# Editing a nanobody against a Leptospira PF14213 domain

The target is a PF14213 domain protein from Leptospira, and the sequence here may be just one domain of it. The binding site combines helical surfaces with nearby strand and loop residues.

Target sequence: MNNSVKITFENNFLSSRENGRLKRQEVEKLLNLGNSIEFDISNIRFIAGSYADELFGVLFIKLGGEFRNRISFKVQKKEESASVISTISEALDIRLNINSTNKNPVLSNFP

Starting nanobody: EVQLVESGGGLVQAGGSLRLSCVASGINVAKNFMAWYRQPPGNERDWVATILGVLIIYADSVKGRFTVSRDNAKNTLYLQMNSLEPEDTATYYCWDDDNKIWGQGTLVTVSS

Predicted starting complex, target first:
Amino acid sequence: MNNSVKITFENNFLSSRENGRLKRQEVEKLLNLGNSIEFDISNIRFIAGSYADELFGVLFIKLGGEFRNRISFKVQKKEESASVISTISEALDIRLNINSTNKNPVLSNFP
Amino acid sequence: EVQLVESGGGLVQAGGSLRLSCVASGINVAKNFMAWYRQPPGNERDWVATILGVLIIYADSVKGRFTVSRDNAKNTLYLQMNSLEPEDTATYYCWDDDNKIWGQGTLVTVSS
Repeated sequence: MNNSVKITFENNFLSSRENGRLKRQEVEKLLNLGNSIEFDISNIRFIAGSYADELFGVLFIKLGGEFRNRISFKVQKKEESASVISTISEALDIRLNINSTNKNPVLSNFP
Repeated sequence: EVQLVESGGGLVQAGGSLRLSCVASGINVAKNFMAWYRQPPGNERDWVATILGVLIIYADSVKGRFTVSRDNAKNTLYLQMNSLEPEDTATYYCWDDDNKIWGQGTLVTVSS
């Protein structure tokens, strides 16, 4: 039985690929302990595509089919988070094109 | 022309399950920003869940009980509702945020 860990974002402007990678490494440690992650994106006003890709896009590749079992999102008001939701979705869609056919073995590397 | 048609509503006892369907035409449910809403009798429409690409987000009131899925071949969005309670009684609507189009709704009544 996995424990769910809620992750919030102190900064409401999330930018740079390096910062996304650092946050992903923090999340990966929690995932490796067997946790599931709930990202509370309610406070994010802006997220750069590169940050979203490095944090969420790379997790999508690494978790593959387990992404929906291990990762969830929380919003306070959907309308206020619509732009952030769209940016995150676009990052996942880009990665989906690379891995949607299971021709890329990267999807199998993150149990 | 964009059209969304919900079905699968009905009367169900508390603790039961029901699956709603939203058949779409004129759009691609796999690409559009889609959502489920519900309107309890005498109340405003409440957001239930959103699906965009592979991203699915649920309202807190339904997490763990409701599941969104889609069948791209049938251009259909589903809402699987488990562990239903009387407060889940509502008309359920499919919503296409890209085109700002509602379906006609399907009534779900959960009896004690």

The structures and binding outcomes that follow are model predictions, not measurements. Residues are numbered sequentially along each chain, without an antibody numbering scheme.

Every edit is in the binder. Each variant is compared with the parent sequence, the best design so far, and its edits are dropped unless it becomes the new parent.

## CDR2 and its hydrophobic side chains

Problem: What does L52Q/I57L do in CDR2?

Solution: Predicted affinity falls sharply. In the parent, L52 rests against target S86 and S89, and I57 against target F73, V75 and I85. The variant has no reliable pose, so either the added polarity or the shifted branch could be responsible.

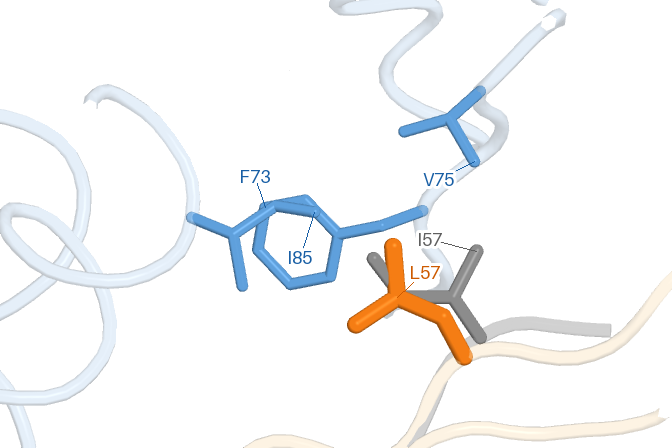
I57L beside target F73, V75 and I85, with the old side chain gray, the new one orange and target residues blue. Only one of the repeated predictions is pictured each time, with dashes for its possible hydrogen bonds; the text counts only contacts that most of the models share.

Problem: How does L52M/I56L fare?

Solution: It is predicted to bind far worse. The parent's L52 lies on the target serines and I56 on target R68. Both replacements are hydrophobic, yet the model cannot place the variant confidently, hinting that shape matters too.

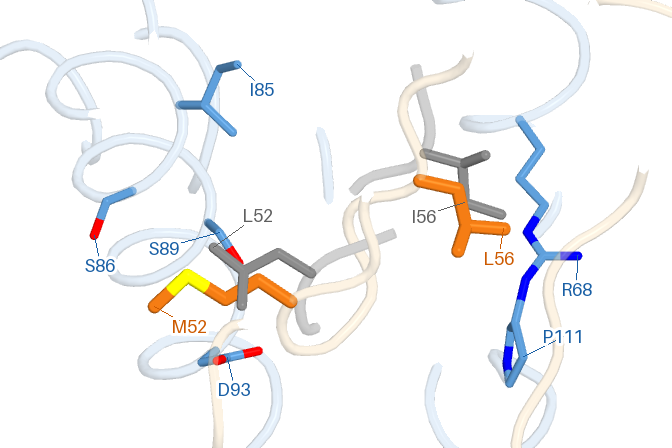
L52M/I56L with target R68, I85, S86 and S89.

Problem: What happens with two aspartates, T50D/V54D?

Solution: Predicted affinity falls. T50 only grazed target K78, while V54 sat against target F60 and L92. The binder shifts pose: D50 forms a salt bridge with target R95, and D54 finds no lasting partner. A charge probably suits that hydrophobic patch poorly, though the edits are not separated.

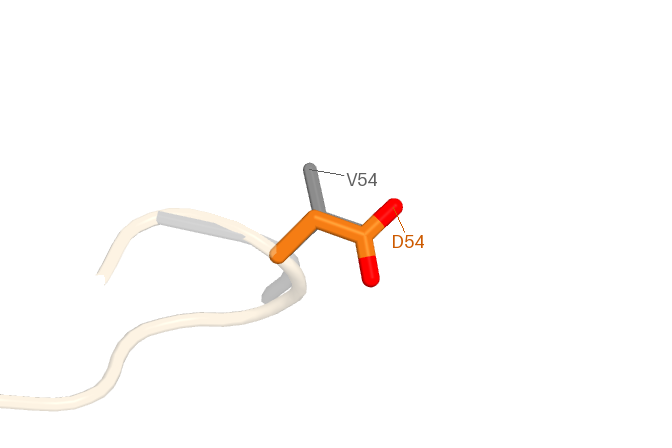
V54D, with the old binder laid onto the new pose and no target residue close enough to draw.

Problem: What about two tryptophans, I56W/I57W?

Solution: The pair is expected to hurt badly. The isoleucines met target R68 and the F73, V75 and I85 cluster. No dependable pose remains, perhaps because one or both rings are too bulky.

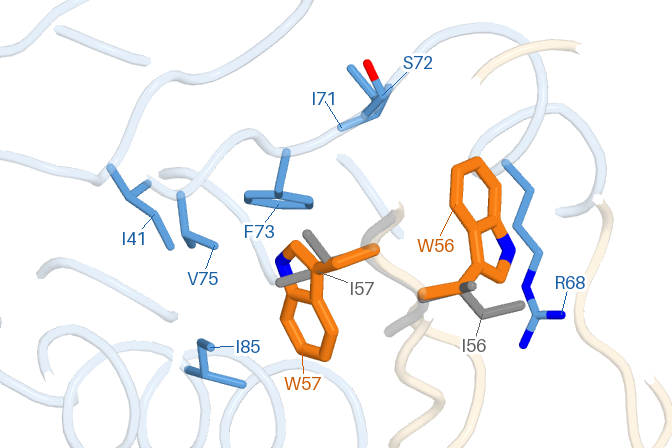
I56W/I57W laid onto the parent's pose, near target R68, F73, V75 and I85.

Problem: Does I51Y, also in CDR2, change anything?

Solution: It is predicted to weaken binding greatly, and the pose becomes uncertain. I51 has no steady partner on the target, so contacts do not explain this. It may support the loop from within.

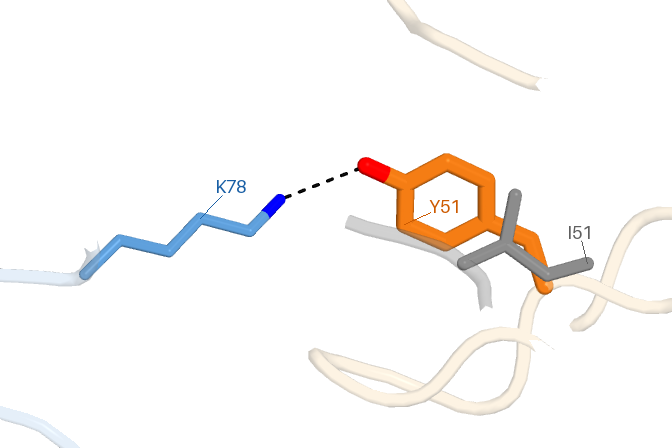
I51Y with target K78.

Problem: What does one extra carbon, V54I, do?

Solution: Predicted affinity rises. I54 keeps valine's contacts with target F60 and L92 and its backbone hydrogen bond to target R68, and also reaches target F110. It likely fills the hydrophobic patch more fully. This variant becomes the parent sequence.

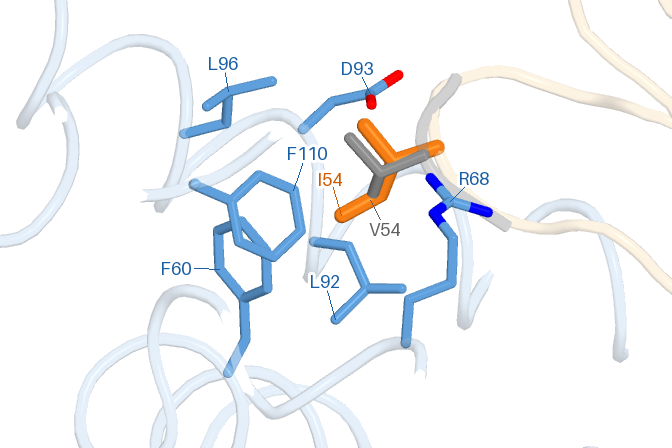
V54I among target F60, R68, L92 and F110.

## CDR1 and the tip of CDR2

Problem: How does F33V in CDR1 compare?

Solution: Predicted affinity falls steeply. F33 covered target K78, A82 and I85, and with valine there is no convincing pose. The short, branched side chain may be unable to span that surface.

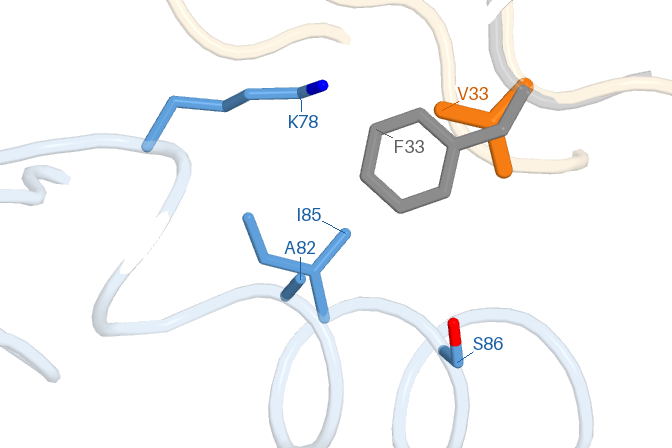
F33V laid onto the parent's pose, near target K78, A82, I85 and S86.

Problem: What follows from I54E/I56T?

Solution: The variant is predicted to bind much worse and has no trustworthy pose. I54 lay against target F60, L92 and F110, and I56 against target R68. Burying glutamate among hydrophobic residues is plausibly costly, but threonine may contribute.

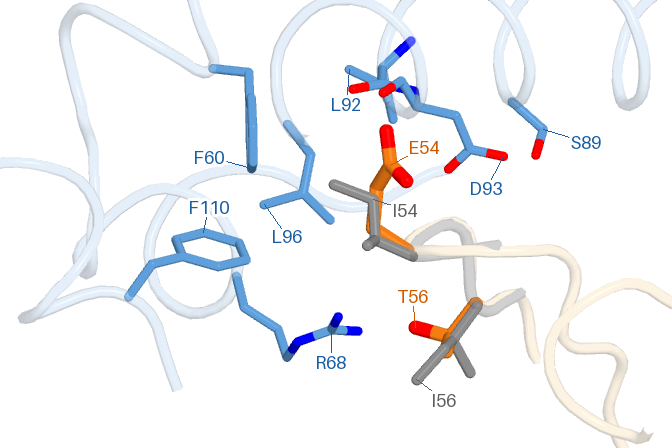
I54E/I56T laid onto the parent's pose, near target F60, R68, L92 and F110.

Problem: What if CDR2 gains a side chain through G53I?

Solution: This is expected to hurt severely. G53 only brushed target S89 and D93, and the variant cannot be placed reliably. Glycine may permit a tight turn or close approach that isoleucine cannot.

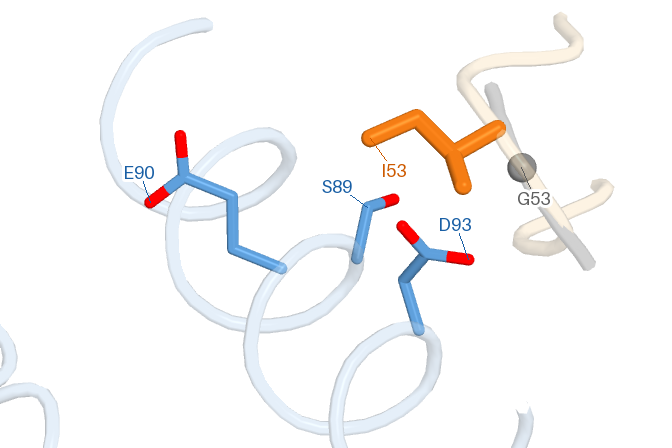
G53I beside target S89, E90 and D93.

Problem: Where does I54H/L55G lead?

Solution: Predicted affinity falls a long way, and the pose is unresolved. I54 occupied its hydrophobic patch, while L55 nestled among target F73, I85, I88 and S89. Removing leucine's side chain probably leaves a hole, though histidine's part is unknown.

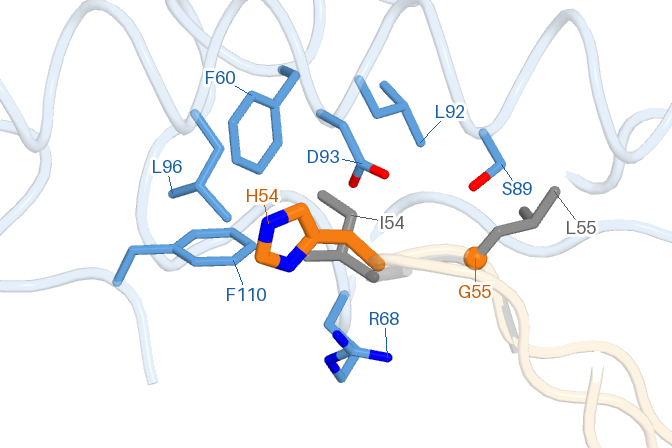
I54H/L55G laid onto the parent's pose, near target F60, R68, S89 and L92.

## The base and tip of CDR2

Problem: What is the effect of T50I?

Solution: It is predicted to strengthen binding greatly. Where threonine skimmed target K78, isoleucine settles against both K78 and target I85. Lysine has a long hydrocarbon stem, which likely favors this nonpolar neighbor. Binder W47 also gains a hydrogen bond to the target's Q76 backbone, while binder Y37 loses one to target E79. The parent sequence now carries T50I/V54I.

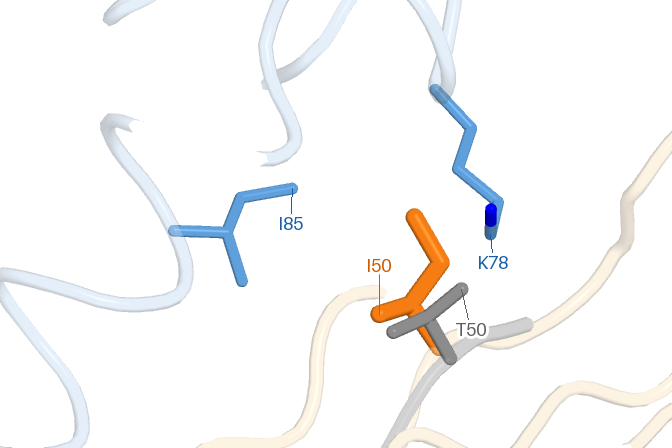
T50I with target K78 and I85.

Problem: How does I54A perform?

Solution: Predicted affinity falls. Alanine still touches target F60 and L92, and its backbone now bonds to target D93 as well as R68. However, binder W47 loses its bond to target Q76, and a lone methyl probably underfills the patch.

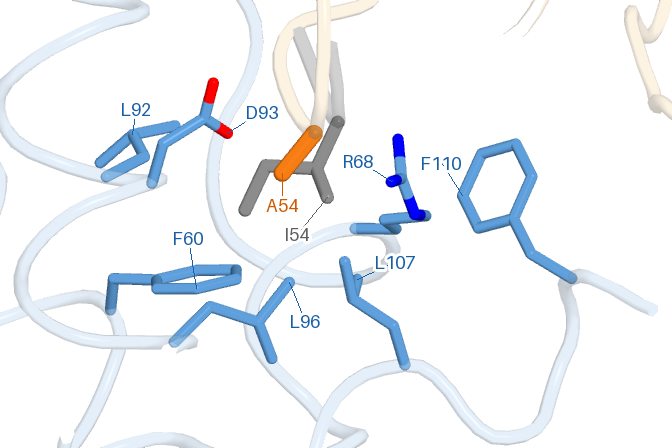
I54A among target F60, R68, L92 and D93.

## Both loops along the target helix

Problem: What comes of F33G/L55P?

Solution: It is predicted to bind far worse, with no credible pose. F33 covered target K78, A82 and I85, and L55 met target F73, I85, I88, S89 and L92. Glycine removes a side chain and proline constrains the backbone, so either could be disruptive.

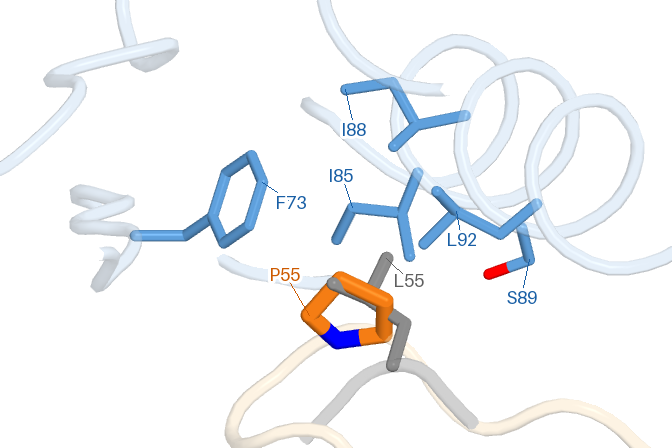
L55P beside target F73, I85, I88, S89 and L92.

Problem: What does a single hydroxyl, F33Y, change?

Solution: Predicted affinity falls sharply. Tyrosine keeps target K78 and I85 but loses target A82. Binder W47 gives up its bond to target Q76, and binder L52 leaves target I85. The hydroxyl on a rigid ring may nudge the interface out of alignment.

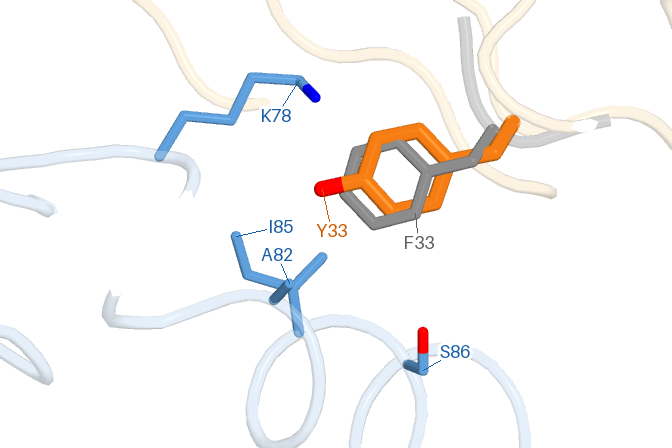
F33Y with target K78, A82, I85 and S86.

Problem: How does G53I/D97E, spanning CDR2 and CDR3, turn out?

Solution: It is expected to hurt considerably. I53 presses on target D93, which glycine scarcely touched, and binder L52 loses target I85. E97 retains aspartate's salt bridge to target K78 but not its packing. G53I is a suspect, having fared poorly alone in an earlier parent.

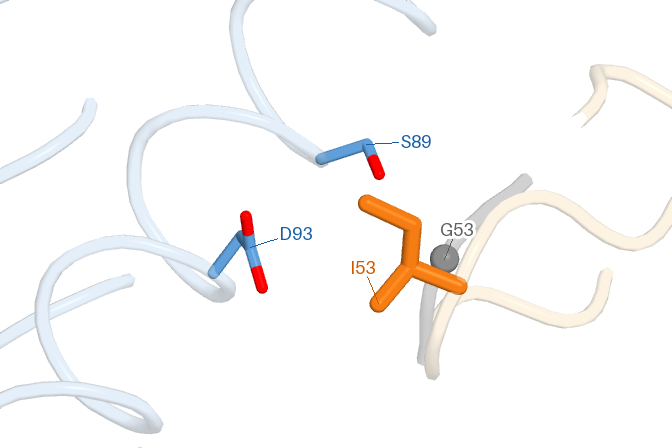
G53I near target S89 and D93.

Problem: And F33W/I56L?

Solution: The pair is predicted to weaken binding. W33 keeps target K78, A82 and I85, and L56 leans more fully on target R68. Yet binder W47, I50 and L52 lose contacts with target Q76, I85 and S86, respectively. The larger ring may displace its neighbors, although neither edit is isolated.

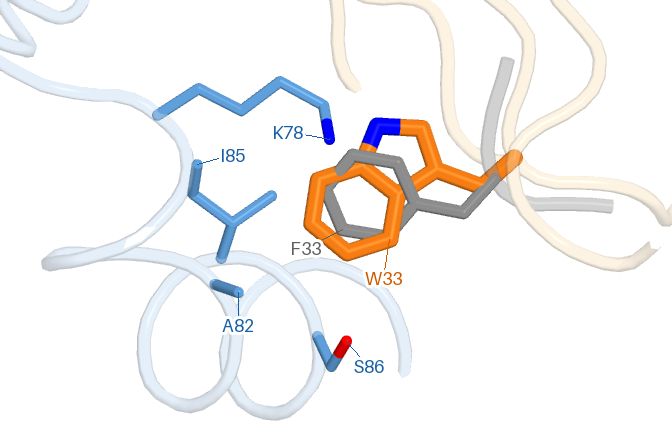
F33W with target K78, A82, I85 and S86.

Problem: What does I54Y do?

Solution: Predicted affinity is essentially unchanged, so the parent stays. Tyrosine keeps target F60 and the backbone bond to target R68, trading contact with target L92 for packing against R68. The exchange appears roughly even.

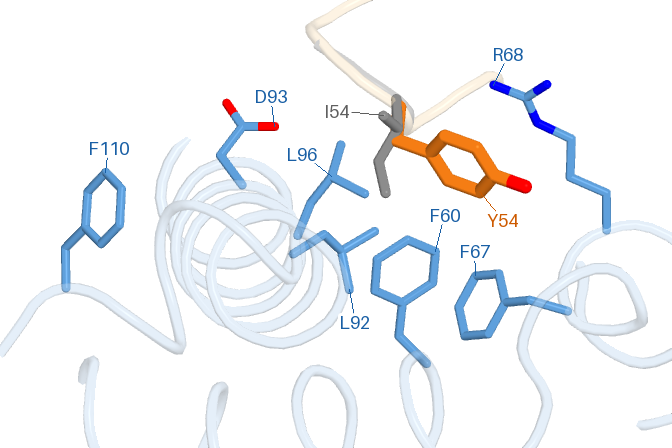
I54Y among target F60, R68 and L92.

Problem: What is the result of F33Q/L52H?

Solution: It is predicted to bind better and becomes the parent sequence. Q33 preserves phenylalanine's packing on target K78, A82 and I85, and adds hydrogen bonds to K78, target S86 and the A82 backbone. H52 loses target I85 but keeps target S86 and S89, including the backbone bond to S89, and adds a hydrogen bond to S86. Both seem suited to this partly polar surface, but neither can be credited alone.

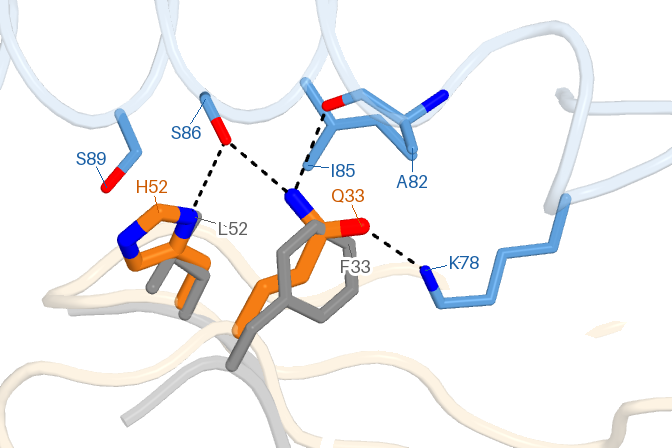
F33Q/L52H with target K78, A82, I85, S86 and S89.

## What this target wants

The best design overall carries F33Q/T50I/L52H/V54I. It has a confidently modelled interface and is predicted to bind far better than the starting nanobody.

Final sequence: EVQLVESGGGLVQAGGSLRLSCVASGINVAKNQMAWYRQPPGNERDWVAIIHGILIIYADSVKGRFTVSRDNAKNTLYLQMNSLEPEDTATYYCWDDDNKIWGQGTLVTVSS

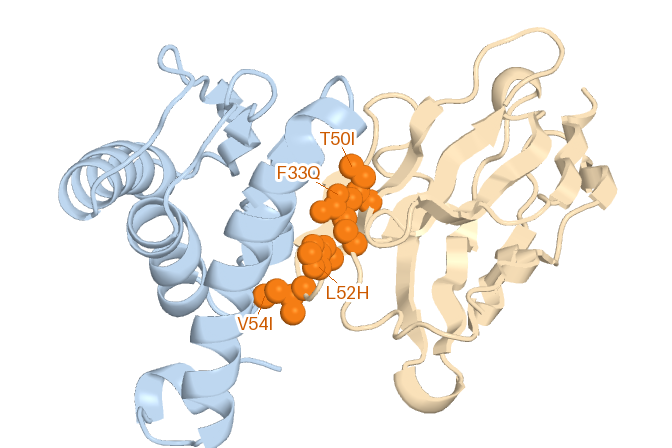
The final complex, with the target pale blue, the binder pale orange and side chains that differ from the start as orange spheres.

The predictions favor a hydrophobic CDR2 core. Binder I50 meets target K78 and I85, while binder L55 and I57 cover the surface around target F73 and I85. Binder position 54 favors a substantial side chain against target F60, with isoleucine and tyrosine about equal.

Near target S86, the predictions favor binder Q33 and H52 together, which combine packing with hydrogen bonds. Binder W47 lies against target V75 and K78, and binder D60, K63 and D97 form salt bridges with target K74, E38 and K78, respectively. Of these four binder residues, only D97 is edited, and never alone.

The predictions argue against valine or tyrosine at binder position 33, tyrosine at 51, isoleucine in place of G53 and alanine at 54. With less certainty, because the edits come in pairs, they also discourage acidic residues at 54, glycine or proline at 55, and tryptophans at 56 and 57.